The starting design is a 67-residue minibinder that rests two helices against a bacterial transcriptional regulator, the AbiEi antitoxin of a type IV toxin-antitoxin system.

Target sequence: MTYRDDLWDVAAGNHGVITTTEAEEAGVPAVEVRKLAQRGVLRRLAHGVYLHRQVPRDRFTDAAEAVATVGEDAFLDWDAVLSLYDLALVDPSVVRVGVTRRYRGSPRAHVRVTRRRPPPGDEDLTFHGGVRGLTINQALREALDRIPLERVAAAIEEARARGLLTVGEARSLKRDLEARQNGGHRGGR

Starting design: SIFDDILNKLRDILGFLKLRLRKLKKSGDESEKVQKEMEELLKGIKTVLAISRGVRIAKAIYNAIFN

The two are predicted to dock like this:
Amino acid sequence: MTYRDDLWDVAAGNHGVITTTEAEEAGVPAVEVRKLAQRGVLRRLAHGVYLHRQVPRDRFTDAAEAVATVGEDAFLDWDAVLSLYDLALVDPSVVRVGVTRRYRGSPRAHVRVTRRRPPPGDEDLTFHGGVRGLTINQALREALDRIPLERVAAAIEEARARGLLTVGEARSLKRDLEARQNGGHRGGR
Amino acid sequence: SIFDDILNKLRDILGFLKLRLRKLKKSGDESEKVQKEMEELLKGIKTVLAISRGVRIAKAIYNAIFN
């Protein structure tokens, strides 16, 4: 088994994206990753982050690159998740990536980093095709305060119909949406 | 497709296992045997994903040559 074969296995797990941390966990030293990038097998995306050139891009690749180039505590934020699933007609010009610690790096031009305070709970984070991100439930809940409510209503029903939300999640989101339509704020009368 | 959905669910499982394994190594809470078993599971999942990618790449090359 060569280092090249080991890196192929790593890339297969994340849409072609390889970090030096993941490479080292797989037994491939960072210097060998750099050598393969110099030889054109890999393309360097950022410090310690590479793309395998033979892996075709898919609908998760942009998201995988964005999260990996930001760091290990990074995840897709609400609008990036909705865009990934074509929900709520969200088409942001950048991939918004949340972090839980202070980010000191320089993100790629199409990546925007937001520190989430308070950080999302474990129940509000998941993996989307292996890419760390908010749950669709949490992304739609945050959309209630950011985009027109009729668009969120349509997205909730679409997500439920596609099996992307449980019945209980869809019901809870609709309840919160209706509260906003009927009273706007606290619903206290 | 159903095939792509299955691969992406395997990637999700890989993500959760990698997250768990990193926590275990950092804390030292579990035995070396458990950590090794988790590493073998990760390797198995990566192998399945790697084979599936090879099939997709071969199909893309064939289509580029003959279509």

Helix 1 supplies most of the interface. Binder Arg11 hydrogen-bonds to the backbone of target Ala12, while binder Asp12 lies against target Phe127 and hydrogen-bonds to the backbone of Gly129 and Gly130. Farther along, binder Lys18 and Arg22 form salt bridges with target Glu22 and Glu25. On helix 2, Lys46, Leu49 and Arg53 touch target Asp9, Ala12 and Val55, respectively.

All structures and outcomes here come from computational prediction, not from measurement. Each round makes substitutions in the incumbent, the best binder design so far.

## Round 1: p.Phe16His

For the p.Phe16His variant, predicted affinity stays about level with the incumbent. Binder Phe16, on helix 1, only grazes target Phe127, and histidine settles more fully against that ring. The closer contact brings no clear benefit, so the starting design stays.

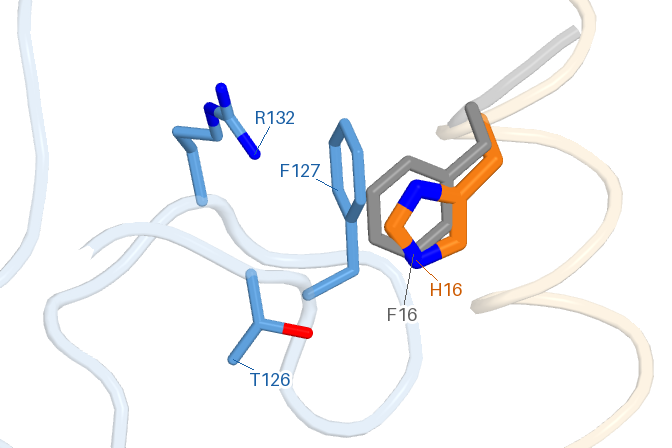
Close-up of p.Phe16His, with the old side chain gray, the new one orange, and target Thr126, Phe127 and Arg132 blue. In every panel, a dashed line is a polar contact in that particular model; the text counts only contacts that most of the models share.

## Round 2: p.Phe16Asp

In the modelled complex, p.Phe16Asp binds about as favorably as the incumbent. Aspartate brushes target Phe127 as lightly as phenylalanine does, and binder Arg53 gains a hydrogen bond to the backbone of target Pro56. Since both a ring and a small acid are tolerated, position 16 seems to contribute little in this design. Phe16 is kept.

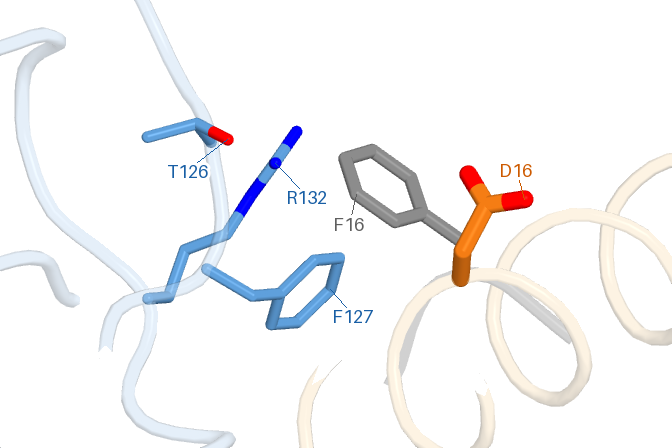
The p.Phe16Asp substitution beside target Thr126, Phe127 and Arg132.

## Round 3: p.Asp12Leu/p.Leu14Val

The prediction makes p.Asp12Leu/p.Leu14Val a loser for binding by a wide margin. In the incumbent, binder Asp12 bonds to the target's Gly129-Gly130 loop and binder Leu14 touches target Gly13. The variant cannot be placed reliably, so its contacts are unknown. A leucine side chain cannot accept hydrogen bonds, and valine favors a helix less than leucine does, so either change could be responsible. Both are dropped.

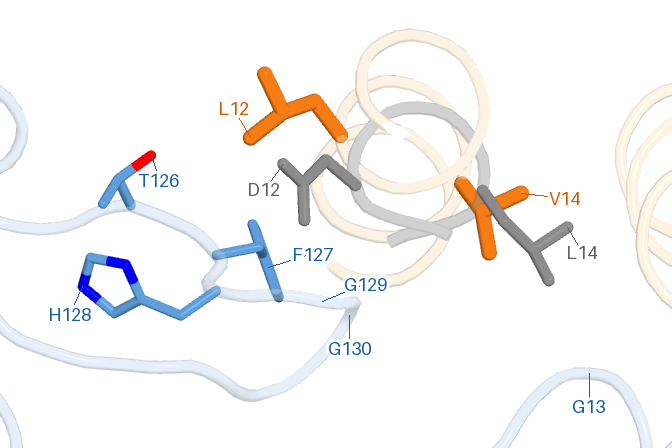
The p.Asp12Leu/p.Leu14Val pair with target Gly13 and Thr126 through Gly130.

## Round 4: p.Asp12Val/p.Ala50Tyr

The computed binding call for p.Asp12Val/p.Ala50Tyr is a large loss. Again no dependable bound arrangement emerges. Binder Ala50, on helix 2, lies just within reach of target Asp9 and Ala12, where tyrosine might be too bulky. Removal of binder Asp12 is common to this round and the previous one, which suggests that its hydrogen bonds matter, though neither round isolates it. The incumbent stands.

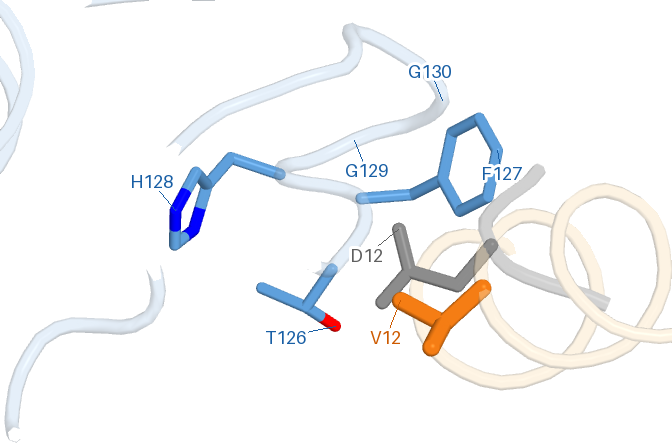
The p.Asp12Val substitution facing target Thr126 through Gly130.

## Round 5: p.Leu14Lys/p.Arg53Met

Against the incumbent, p.Leu14Lys/p.Arg53Met is predicted to bind more strongly. Binder Lys14 keeps the contact that leucine makes with target Gly13. On helix 2, Met53 retains the contact with target Val55 and adds Trp8 and Ala12, a nonpolar patch that suits a flexible, uncharged side chain.

Elsewhere, binder Lys18 gains a salt bridge to target Glu25, and binder Phe16 and Leu49 reach target Thr126 and Gly13, respectively. The credit cannot be divided between the substitutions, and both enter the new incumbent.

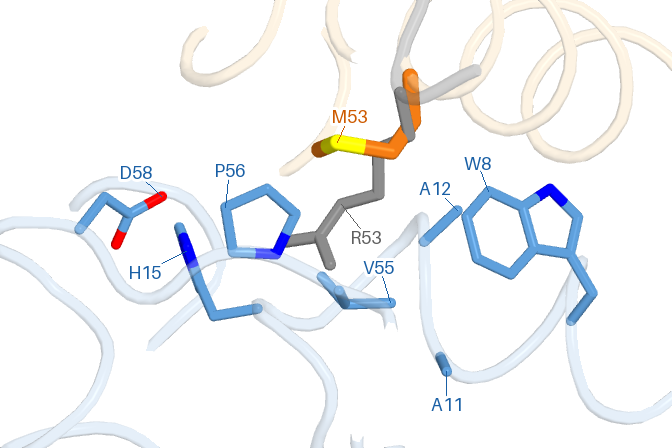
The p.Arg53Met substitution among target residues including Trp8, Ala12 and Val55.

## Round 6: p.Leu49Tyr

By the model's estimate, p.Leu49Tyr likely makes a tighter binder than the incumbent. Leucine at this helix 2 position touches target Gly13, whereas tyrosine lies against target Val10. The larger ring may cover this target helix better.

The surroundings adjust too. Binder Lys14 now hydrogen-bonds to the backbone of target Gly13, and binder Arg56 meets target Trp8, while binder Ala50 loses its contacts with target Trp8 and Asp9. Binder Lys26 comes near the similarly charged target Arg101, apparently at a tolerable cost. Tyr49 is carried forward.

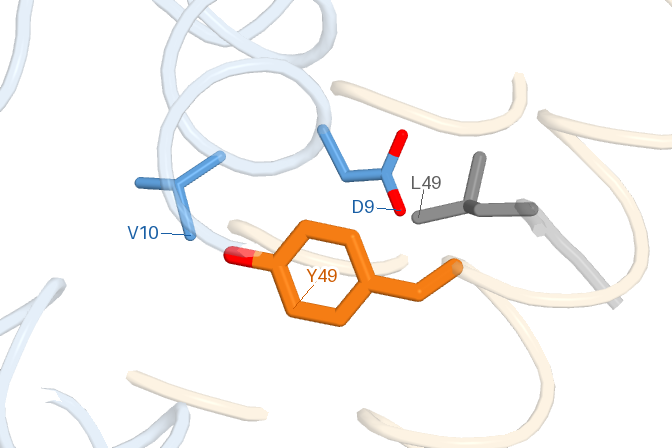
The p.Leu49Tyr substitution by target Asp9 and Val10, with the old binder laid onto the new pose.

## Round 7: p.Phe16Ile/p.Lys23Arg

For p.Phe16Ile/p.Lys23Arg, predicted affinity falls sharply relative to the incumbent. Locally, helix 1 changes little: Ile16 still touches target Phe127, and Arg23 keeps the salt bridge to target Asp122, although it also approaches the positive target Arg132.

The binder shifts, however. Its Arg11 loses a hydrogen bond to the backbone of target Gly13, and its Arg56 leaves target Trp8 and Ala12. Charge repulsion or the branched isoleucine could drive that movement. Neither substitution is kept.

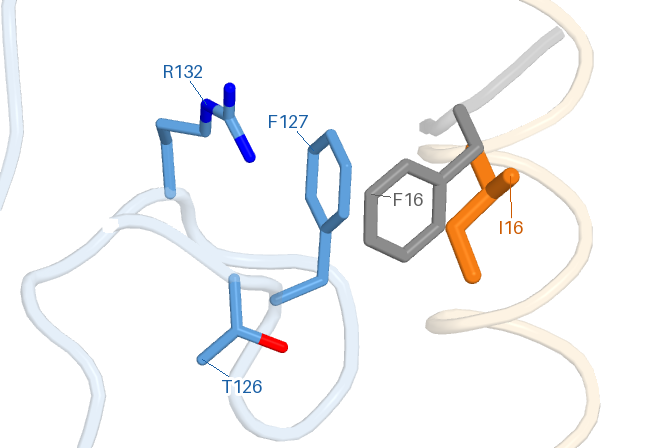
The p.Phe16Ile substitution next to target Thr126, Phe127 and Arg132.

## Round 8: p.Lys18Arg/p.Lys26Arg

In the modelled complex, p.Lys18Arg/p.Lys26Arg binds far less favorably than the incumbent. Binder Arg18 preserves the salt bridges to target Glu22 and Glu25, and binder Arg26 has no lasting partner, ending the close approach to target Arg101. These local changes look harmless and do not explain the result. The binder does move, again losing the bond from its Arg11 to target Gly13 and the contacts of its Arg56 with target Trp8 and Ala12. The pair is discarded.

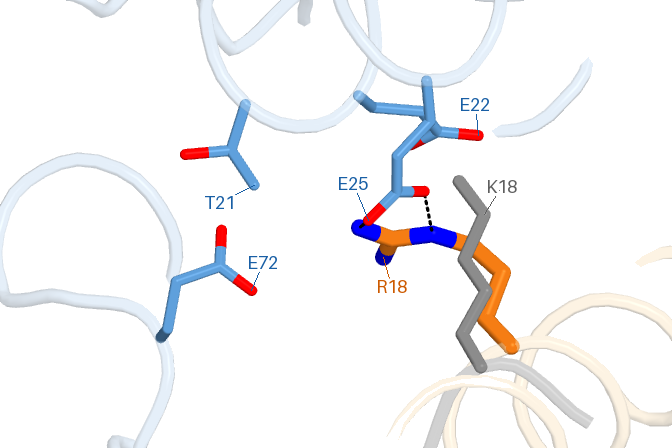
The p.Lys18Arg substitution with target Thr21, Glu22, Glu25 and Glu72.

## Round 9: p.Arg22Met/p.Lys25Glu

For predicted binding, p.Arg22Met/p.Lys25Glu is a heavy loser. In the incumbent, binder Arg22 forms a salt bridge with target Glu72, and binder Lys25 skims target Glu25. Neither replacement holds a contact. Removing positive charge and adding an acid probably leaves this end of helix 1 poorly matched to the acidic surface opposite. The incumbent is unchanged.

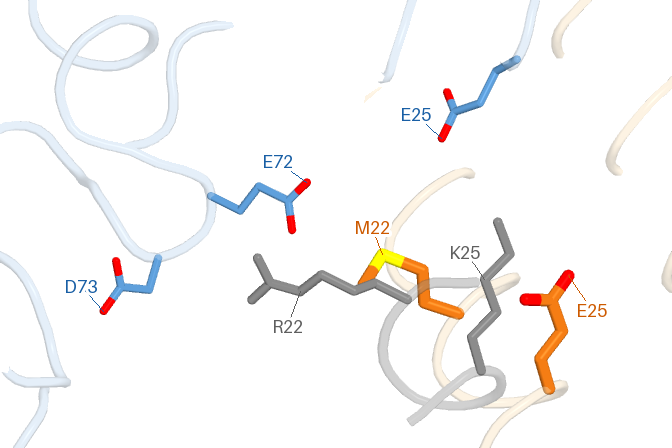
The p.Arg22Met/p.Lys25Glu pair with target Glu25, Glu72 and Asp73.

## Round 10: p.Lys18Arg/p.Met53Arg

The computed binding call for p.Lys18Arg/p.Met53Arg is a gain. With Tyr49 in place, binder Met53 has left its nonpolar patch and only brushes target Asp9. Restoring arginine turns that approach into a salt bridge. Binder Arg18 keeps the bridges to target Glu22 and Glu25 and also lies along Glu22. Binder Lys14 now pairs with the same glutamate, and binder Leu21 reaches target Glu25.

Both substitutions are carried forward. Round 8 also includes p.Lys18Arg, so the opposite outcomes point to the accompanying changes, and its effect alone remains unknown.

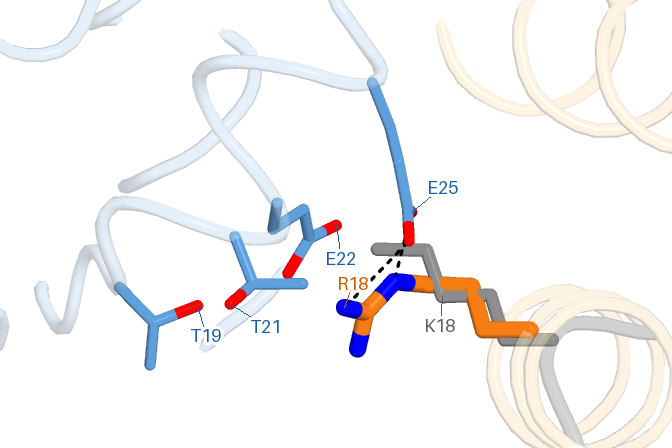
The p.Lys18Arg substitution with target Thr19, Thr21, Glu22 and Glu25.

## Round 11: p.Leu42Met

With p.Leu42Met, the binder is expected to be neither noticeably tighter nor looser than the incumbent. Either side chain rests against target Glu25 from helix 2, as fits an exchange of similarly sized nonpolar residues. Binder Lys26 gains a salt bridge to target Asp73, while binder Arg56 loses touch with target Trp8. Leu42 stays.

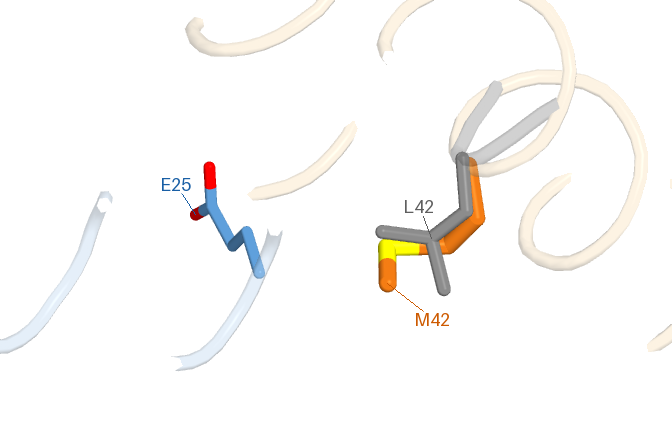
The p.Leu42Met substitution beside target Glu25.

## Round 12: p.Lys14Leu/p.Arg56Phe

For p.Lys14Leu/p.Arg56Phe, modelled affinity drops far below that of the incumbent. Binder Lys14 links the backbone of target Gly13 with target Glu22. Binder Arg56 lies over target Trp8 and Ala12 while pairing with Asp9. Neither nonpolar replacement finds a stable contact, which suggests that these sites need reach and a charged tip. The share of each in the loss is unresolved, and both are rejected.

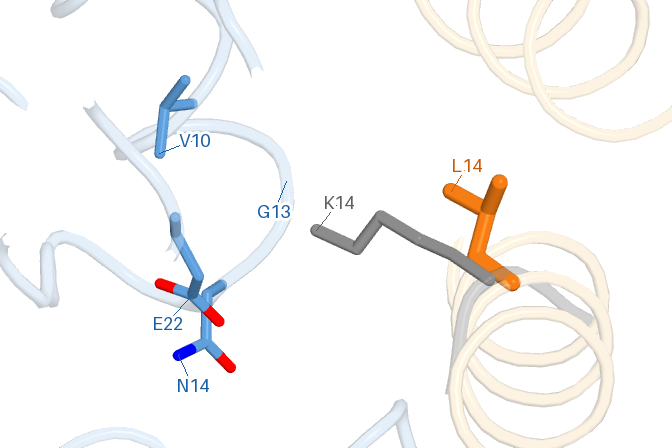
The p.Lys14Leu substitution with target Val10, Gly13, Asn14 and Glu22.

## Round 13: p.Arg22Pro

In the computed complex, p.Arg22Pro binds much less favorably than the incumbent. The contact of binder Arg22 with target Glu72 disappears, and proline offers nothing in its place. Binder Arg11, Lys14 and Leu21 also lose interactions with target Gly13, Glu22 and Glu25, respectively. Proline lacks the backbone hydrogen that a helix uses for bonding, so distortion of helix 1 could explain the spread. Arg22 is retained.

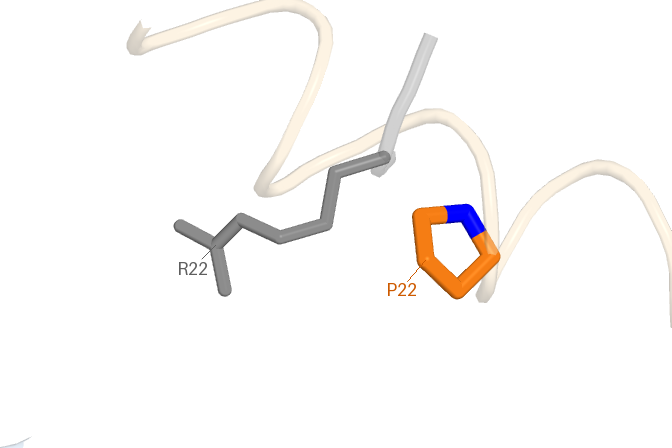
The p.Arg22Pro substitution, with the old binder laid onto the new pose and no target residue near enough to draw.

## Round 14: p.Tyr49Leu

The model makes p.Tyr49Leu a loser for binding, and by a lot. In the incumbent, binder Tyr49 touches target Asp9, Val10 and Ala26 and hydrogen-bonds to Glu22. Leucine reaches only target Gly13, and binder Lys14, Leu21 and Arg22 lose contacts as well. This single reversal agrees with round 6 and suggests that tyrosine helps seat both helices. Tyr49 stays.

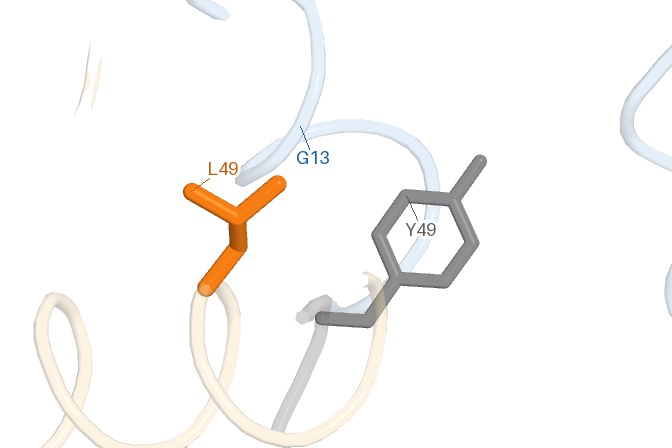
The p.Tyr49Leu substitution near target Gly13, with the old binder laid onto the new pose.

## Round 15: p.Asp12His/p.Leu19Glu

Against the incumbent, predicted binding of p.Asp12His/p.Leu19Glu is far weaker. Binder His12 stays against target Phe127 and bonds to its backbone, but gives up the aspartate's bonds to target Gly129 and Gly130. Binder Glu19 keeps leucine's contact with Phe127 and adds a salt bridge to target Arg132, while binder Arg11, Lys14 and Leu21 lose interactions. Loss of Asp12 is again a plausible cause, although Glu19 may contribute. Neither is kept.

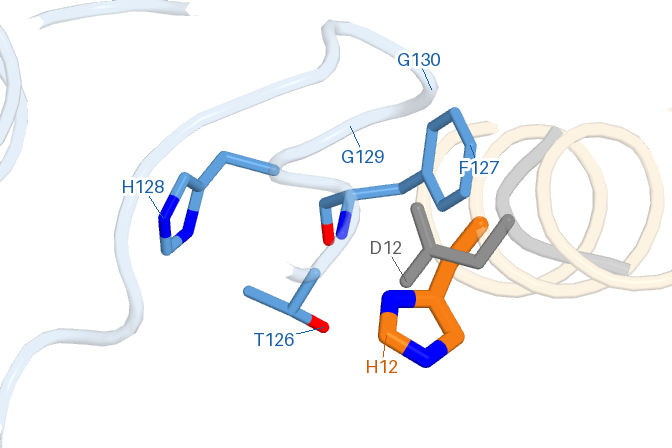
The p.Asp12His substitution facing target Thr126 through Gly130.

## The resulting design and what the target favors

The best design is the round 10 incumbent, p.Leu14Lys/p.Lys18Arg/p.Leu49Tyr relative to the start, and it is predicted to bind far better than the starting design.

Final sequence: SIFDDILNKLRDIKGFLRLRLRKLKKSGDESEKVQKEMEELLKGIKTVYAISRGVRIAKAIYNAIFN

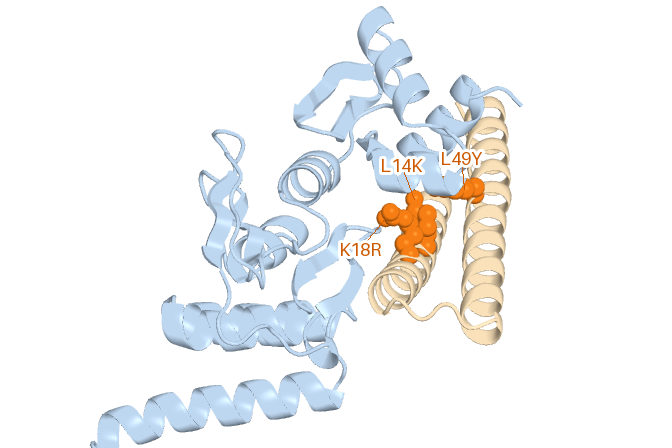
The whole final complex, with the target pale blue, the binder pale orange and the side chains that differ from the start as orange spheres.

The predictions favor long, positive side chains facing the target's acids: binder Lys14 and Arg18 toward target Glu22, binder Arg18 and Lys25 toward target Glu25, binder Arg22 near target Glu72, and binder Arg53 and Arg56 at target Asp9. The best-isolated preference is for tyrosine over leucine at binder position 49, where it combines broad contact with a hydrogen bond. The binder's Arg11 and Asp12 appear to anchor helix 1 to the target backbone, although the evidence for Asp12 comes from paired substitutions and that for Arg11 from contacts alone.

There is some latitude at binder position 42, which accepts methionine, and at position 16, which accepts histidine or aspartate in the starting design. The predictions argue against proline within helix 1, replacing Asp12, and trading the positive residues at binder positions 14, 22, 25 and 56 for nonpolar or acidic ones, at least in the pairs tried.